Reshaping a minibinder against a bacterial HD domain-containing protein

The surface this binder covers is a patch of helices and neighbouring loops on a bacterial HD domain-containing protein, with nonpolar side chains lying among charged ones. The binder is a 73-residue minibinder that meets it with two helices. Every structure and binding outcome here is computed, and none is measured in a laboratory.

The target, possibly one domain of a longer protein: MLKDVPFGKPIAEIIRQHHERMDGSGYPRGLKGDDILPEARVLAVADVIEAMASHRPYRAALGLEQALTEIEKGTGTIYDKSVVEAMVRLIRQKEYALPDGTFKA

The starting binder: MSEIEILRRRYERAFRLLSTAISIAEGLAKHFSEGDSEEDKIMAKIAQEILAVLRKDRRELEEEYEELFGGEQ

Folding the sequences together gives this model.
């Protein structure tokens, strides 16, 4: 029976938290600030980038700039300020590239 | 859509999300390692620790995916 998907405990927790918001307005637990795992804070940003940039591979630079605009709007409320600031530098200095998101054969 | 296909898509989405997060952590680690300040050294260490966790999680996800959906050799 393969109906249950038990992600390993650390990954399940990181995924569970990636909709938490720095101001405590997120879900499922309403975790706030430092109560959110650092990995989950990175995943929250990754989710925006994946949503906005990965659907437009021929316009990846445009998608990354749109993702930055969205992330900057939520700095300190939704997203971790340090993660956002570093991500802005990476993209604006062209030090970031979208990964190949497919499983290896 | 079957329950198996729904499960497969959830794994594939998780893999894409982890891969993007790993790319972010790699960029952060590189960025801070190029700085000279004590703060840069601390941030580089934190980024490396995040990266190690994310890489381990992605490897485990890959192994689970192969067990559930692979098996052709």
């Amino acid at each position: 029976m393969l109906k249950d998907v038990p992600f390993g405990k650390p990954i399940a927790e990181i995924i569970r938290q990636h909709h938490e918001r720095m101001d405590g307005s997120g879900y499922p637990r309403g975790l706030k600030g430092d109560d959110i795992l650092p990995e989950a804070r990175v995943l929250a940003v990754a989710d925006v980038i994946e949503a906005m940039a990965s659907h437009r591979p021929y316009r990846a630079a445009l998608g990354l700039e749109q993702a930055l605009t969205e992330i900057e709007k939520g700095t300190g409320t939704i997203y971790d300020k340090s993660v956002v600031e570093a991500m802005v530098r990476l993209i604006r200095q062209k030090e970031y590239a979208l990964p190949d998101g497919t499983f290896k054969a | 859509m079957s329950e198996i296909e729904i499960l497969r898509r959830r794994y594939e989405r998780a893999f894409r999300l982890l891969s993007t997060a790993i790319s972010i952590a790699e960029g952060l680690a590189k960025h801070f390692s190029e700085g000279d300040s004590e703060e840069d050294k601390i941030m580089a260490k934190i980024a490396q620790e995040i990266l190690a966790v994310l890489r381990k999680d992605r490897r485990e996800l890959e192994e689970e995916y192969e067990e559930l959906f692979g098996g052709e050799q």

Each trial makes replacements in the binder and is compared with the baseline, the best design so far.

Trial 1. Would A21V, D57S, E62P and E64A make a stronger or a weaker candidate?

Result: Weaker, by prediction, so the baseline stays. The variant cannot be placed reliably on the target. In the baseline, first-helix A21 grazes target V42, L43 and A46, while second-helix D57, E62 and E64 lie near target I11, F103 and F7 respectively. Valine may crowd position 21 and proline may disrupt the second helix, but neither is tested alone.

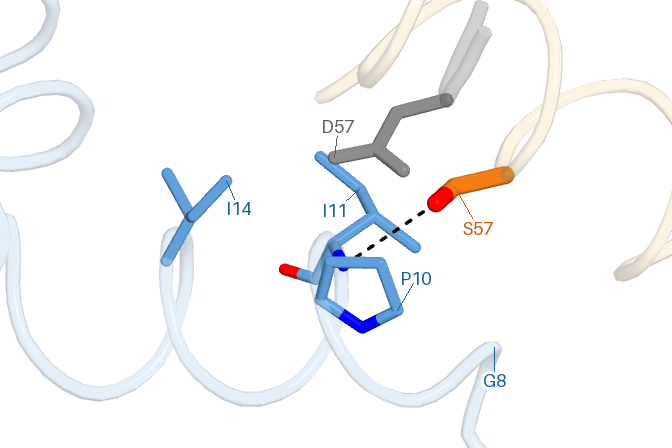
D57S beside target G8, P10, I11 and I14, with the old side chain gray, the new one orange and target residues blue. Dashes in these pictures mark polar contacts in a single prediction; some don't hold up in repeat predictions, and the text doesn't count them.

Trial 2. True or false: L17I, T20I, S23A and H31E would boost predicted affinity.

Result: True, predicted affinity rises, and this becomes the baseline. All four sit in the first helix, and the binder shifts on the target. Where T20 touched target A46 and I49, I20 reaches A46, E50, M87, Y96, L98 and P99, a largely nonpolar setting that should suit isoleucine. I17 keeps leucine's partners and adds target E50, while A23 keeps target Y96 but leaves P99. E31 trades histidine's hydrogen bond to target R89 for a salt bridge. The credit belongs to the group.

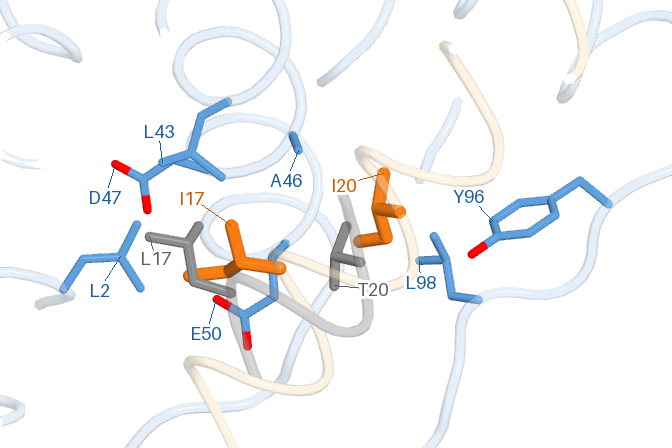
T20I and L17I with target L43, A46, D47, E50, Y96 and L98.

Trial 3. Would G27D hurt the binder's modelled grip?

Result: No, it is predicted to improve it greatly, and D27 joins the baseline. Glycine at this first-helix position made no lasting contact. Aspartate rests against target A86 and L90 and forms salt bridges with target R89 and K94. Binder I24 and L54 also gain contact with target V83 and L43 respectively. The likely reason for the gain is a negative charge placed within reach of positive side chains.

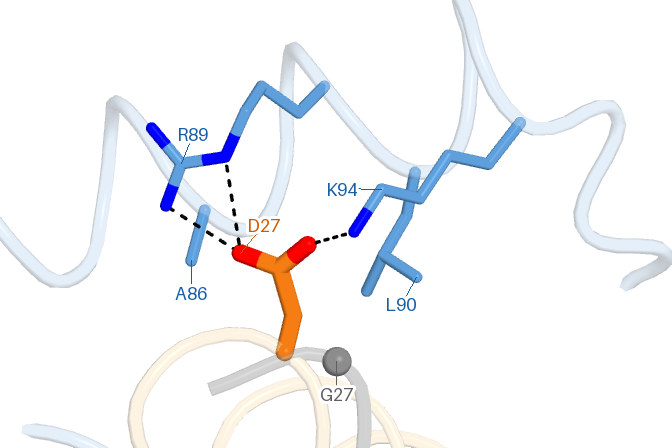
G27D with target A86, R89, L90 and K94.

Trial 4. Do I4Y, L7I, L54I and E64Q raise predicted binding?

Result: They don't; it is about flat, and the baseline stays. Early in the first helix, positions 4 and 7 lose touch with target L2 and F7, suggesting these contacts matter little. In the second helix, position 54 moves from target E39 and L43 to V42, remaining beside nonpolar surface. Q64, like the glutamate before it, only skims the target.

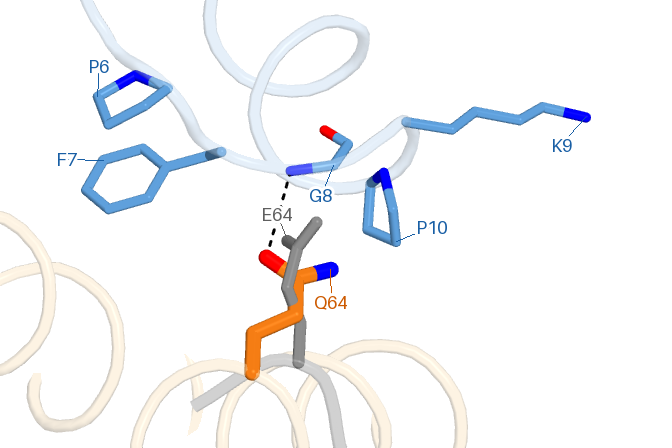
E64Q near target P6, F7, G8, K9 and P10.

Trial 5. Would dropping the variant with I4W, Y11T, I50Y and E64Y mean missing a better binder?

Result: No, it is expected to bind about the same, and is set aside. In the first helix, W4 loses target L2 and the smaller T11 loses target P10. In the second, Y50 keeps isoleucine's contacts with target P38, E39 and V42 but not L37, and Y64 settles against target V5 and P6. Gains and losses may cancel, or these contacts may count for little.

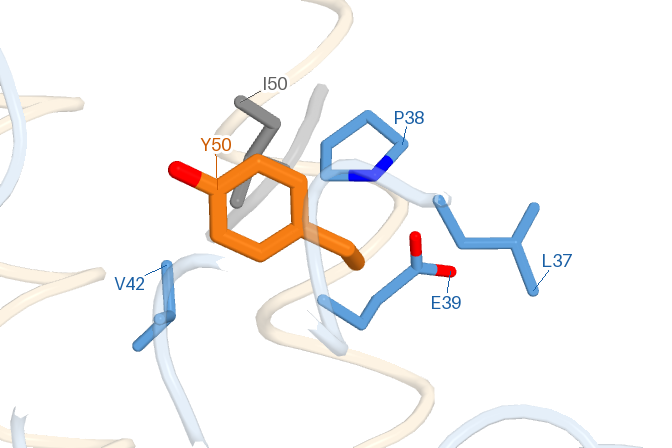
I50Y with target L37, P38, E39 and V42.

Trial 6. Is the variant with L18F, A21K, K30E and D57T a stronger or a weaker candidate?

Result: Far weaker in the prediction, and it is discarded. No dependable binding position emerges. Baseline L18 touches target I14, which D57 also grazes. K30E removes a positive charge near target K94, which ought to help. But A21K puts a long, charged side chain where alanine faces nonpolar target V42, L43 and A46, making it a plausible culprit.

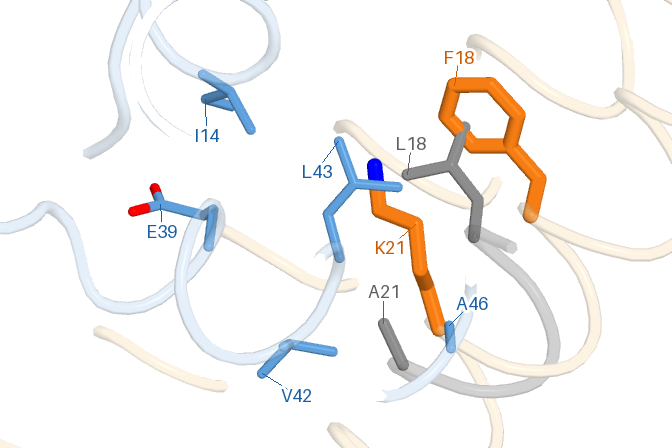
A21K and L18F with target I14, E39, V42, L43 and A46.

Trial 7. True or false: A14L, F15M, A21N and E31M would boost predicted affinity.

Result: False; predicted affinity falls steeply, and the baseline stays. These first-helix replacements leave the binder's placement uncertain. In the baseline, A14 touches target I11, F15 touches target G101 and F103, and E31 pairs with target R89 and K94. Methionine cannot make those salt bridges, and position 21 again grows larger, but the effects cannot be separated here.

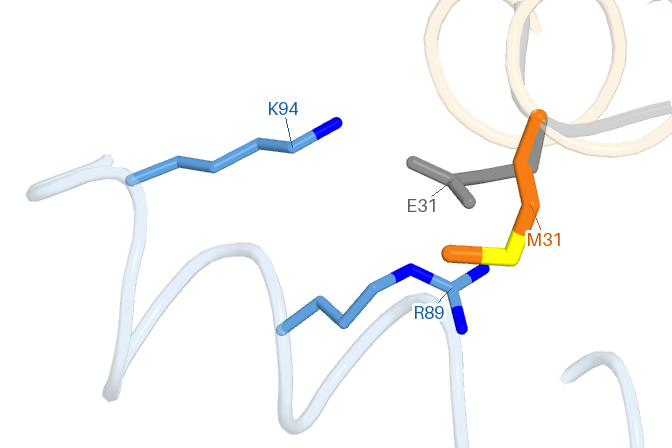
E31M near target R89 and K94, with the variant overlaid on the baseline's pose.

Trial 8. Would R16F, I17S, F32I and I50F hurt the modelled grip?

Result: Yes, predicted binding weakens greatly, and none is kept. The model finds no convincing complex. In the first helix, R16 had formed a salt bridge with target E50 and lain along the loop from P99 to G101, while I17 covered target A46, D47 and E50. Phenylalanine lacks the charge and serine the bulk for those roles, which may explain the decline. Binder F32 and I50, both previously against target L37, change shape too.

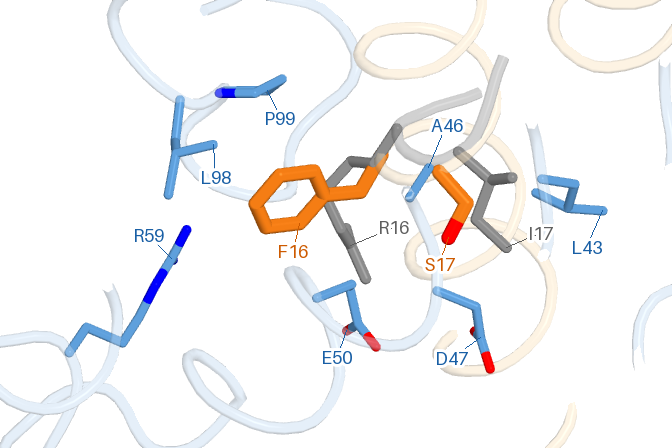
R16F and I17S with target L43, A46, D47, E50, L98 and P99.

Trial 9. Do R10Q, R13H, D27E and L54E raise predicted binding?

Result: They don't; they lower it sharply, and the baseline stays. In the first helix, Q10 loses a faint contact with target I11, and H13 exchanges arginine's salt bridges with target D47 and E50 for a hydrogen bond to E50. E27 keeps aspartate's salt bridges, though binder E31 loses its own with target K94. Second-helix E54 brings charge beside target V42 and L43, where leucine was a natural match. Positions 13 and 54 are the likelier causes.

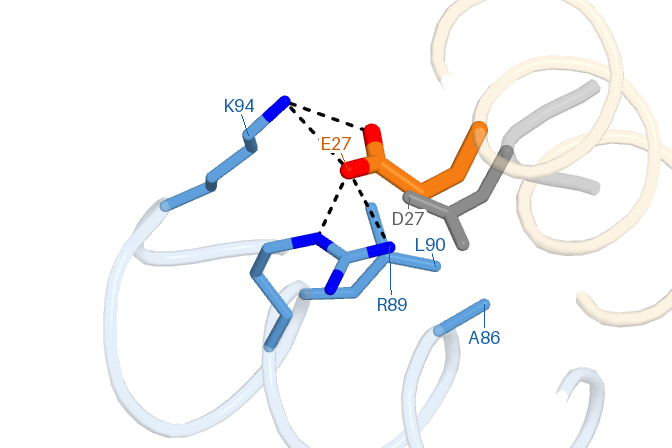
D27E with target A86, R89, L90 and K94.

Trial 10. Would passing over F15L mean missing a better binder?

Result: No, computed binding is about the same, so F15 stays. Leucine at this first-helix position still meets target F103, though not G101. Binder E12, L61 and E62 lose F103, while R16 gains it. An aromatic ring at position 15 therefore seems unnecessary.

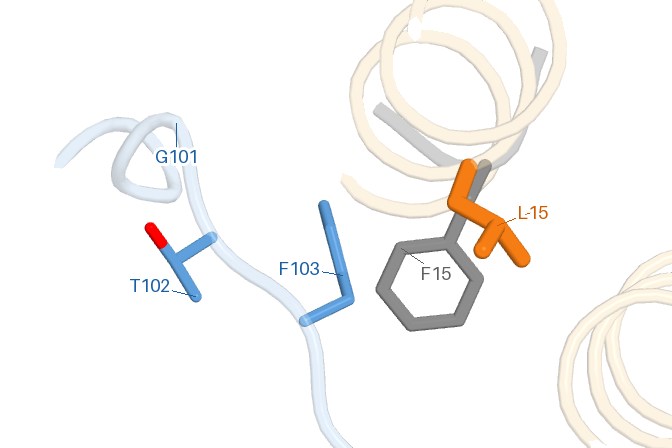
F15L with target G101, T102 and F103.

Trial 11. Would M1P, F32Y, V53T and D57E make a stronger or a weaker candidate?

Result: Stronger, the prediction suggests, and all four enter the baseline. First-helix Y32 exchanges contact with target L37 for a hydrogen bond to S82, plausibly through its added hydroxyl. In the second helix, T53 sits more closely against target E39 than valine did, and E57 reaches target I11 where aspartate only grazed I14. Position 1, at the binder's tip, makes no lasting contact either way. No single replacement can claim the gain.

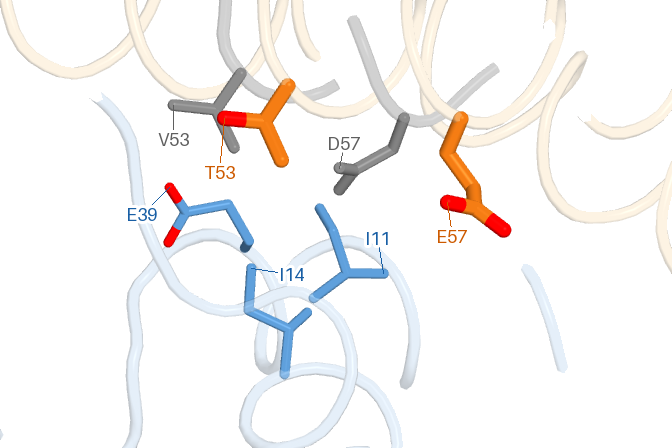
V53T and D57E with target I11, I14 and E39.

Trial 12. True or false: E62M would boost predicted affinity.

Result: False; predicted affinity stays about level, and E62 remains. Both side chains lie against target F103 from the second helix, and elsewhere binder A23 loses touch with target L90. Glutamate's carbon stem may already supply what methionine offers that ring.

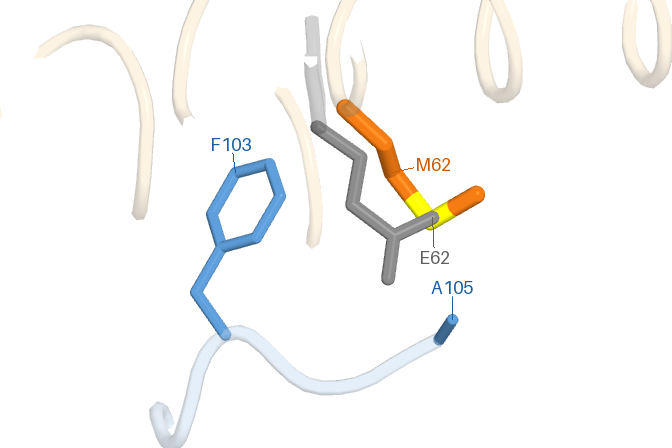
E62M with target F103 and A105.

Trial 13. Would Y11K, S19M, I50R and E72D hurt the modelled grip?

Result: Yes, binding is predicted to weaken, so the baseline stays. In the first helix, position 11 still only brushes target F103, and M19 keeps target P99 while adding a backbone hydrogen bond to Y96. In the tail, D72 loses a faint contact with target K104. R50 keeps isoleucine's partners but brings charge beside target P38 and V42. Binder I24 also loses target V45, and Y32 its bond to target S82, so the cost may lie in a disturbed fit.

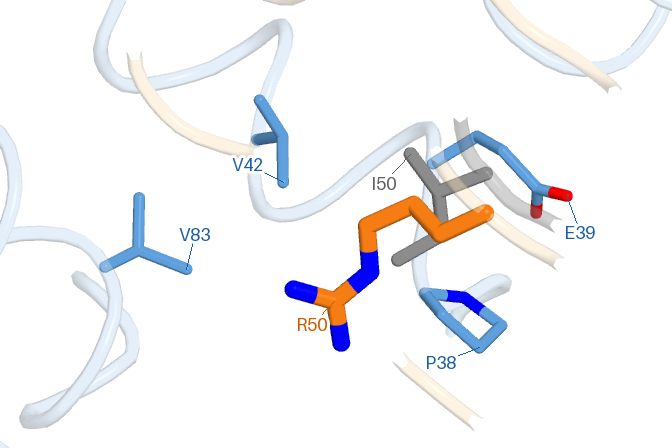
I50R with target P38, E39, V42 and V83.

Trial 14. Do R13K, F15Y, I17F and L28V raise predicted binding?

Result: They don't; it drops a long way, and none is kept. All lie in the first helix. K13 keeps the salt bridge with target E50 but loses D47, and the shorter V28 withdraws from target S82 and A86. Y15 keeps target F103 and adds G101, while the bulkier F17 trades target E50 for L43. As in trial 9, losing arginine's link to D47 accompanies a large decline, though neither trial isolates it.

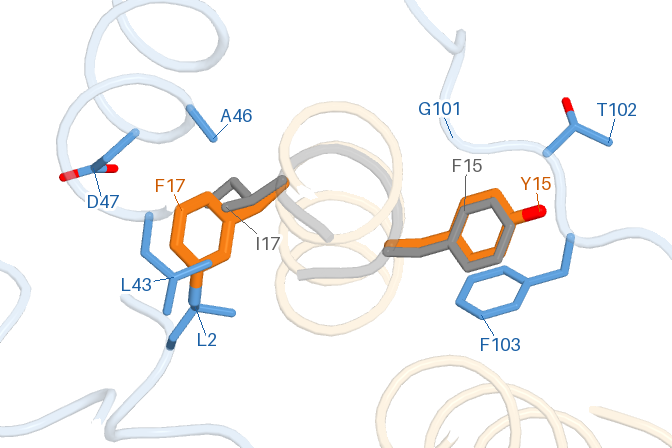
I17F and F15Y with target L43, A46, D47, G101, T102 and F103.

Trial 15. Would leaving out E31M on its own mean missing a better binder?

Result: No, it is predicted to bind about the same, and E31 stays. Methionine loses the salt bridge and only brushes target R89, while binder R10 gains a salt bridge with target D4 and Y11 meets target V5. E31's charge seems dispensable here, perhaps because binder D27 also pairs with R89. This makes E31M an unlikely explanation for trial 7.

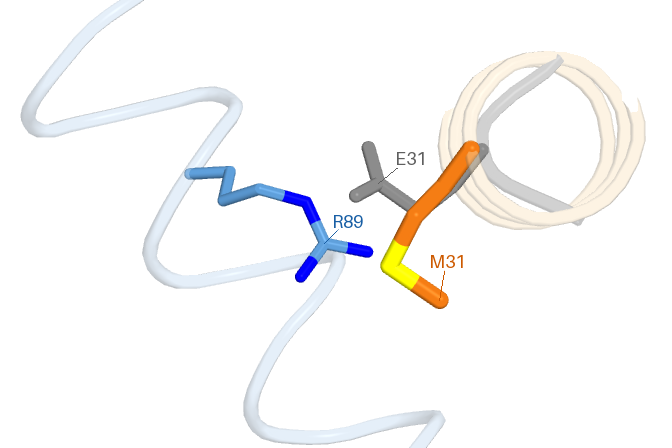
E31M beside target R89.

Trial 16. Is the A21R variant a stronger or a weaker candidate?

Result: Far weaker, by prediction, and A21 stays. This replacement alone leaves the binder without a reliable position on the target. Alanine's light contact with target V42, L43 and A46 probably reflects a tight space rather than room to fill. That reading also fits the variants carrying valine, lysine and asparagine here.

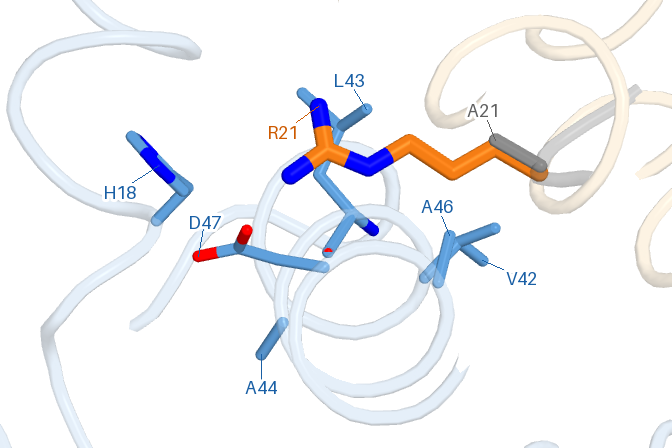
A21R near target V42, L43, A46 and D47, with the variant overlaid on the baseline's pose.

The best design overall comes from trial 11 and carries M1P, L17I, T20I, S23A, G27D, H31E, F32Y, V53T and D57E. It is predicted to bind far better than the start, with a confidently modelled interface.

The final binder: PSEIEILRRRYERAFRILSIAIAIAEDLAKEYSEGDSEEDKIMAKIAQEILATLRKERRELEEEYEELFGGEQ

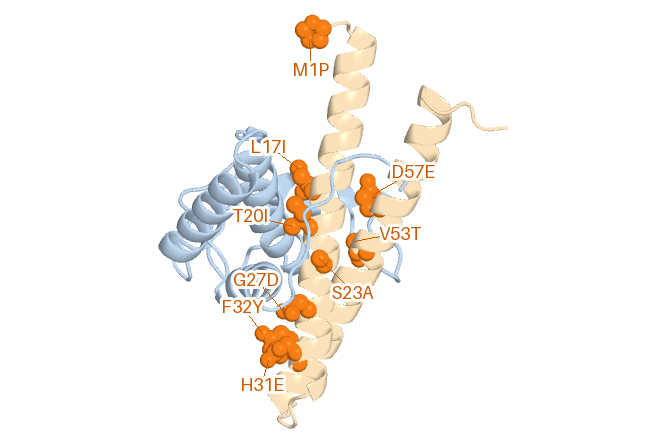
The final complex, with the target pale blue, the binder pale orange and side chains that differ from the start shown as orange spheres.

The predictions favor a binder whose first helix lays nonpolar side chains along the target, with matching charges on either side. Binder I17, I20, I24 and L28 cover the surface around target V42, A46, A86 and M87, and second-helix I50 and L54 extend that cover over P38, V42 and L43. The clearest single gain is aspartate at 27, facing target R89 and K94. Arginines at 13 and 16, facing the acidic patch of target D47 and E50, look worth keeping, and tyrosine at 32 offers target S82 a hydrogen bond, though these are tested only in groups.

Positions 15, 31 and 62 allow some freedom, accepting leucine, methionine and methionine respectively with little predicted change. The predictions argue most firmly against enlarging alanine 21, and more tentatively against charge at 50 or 54, a much smaller or bulkier side chain at 17, or a shorter one at 28.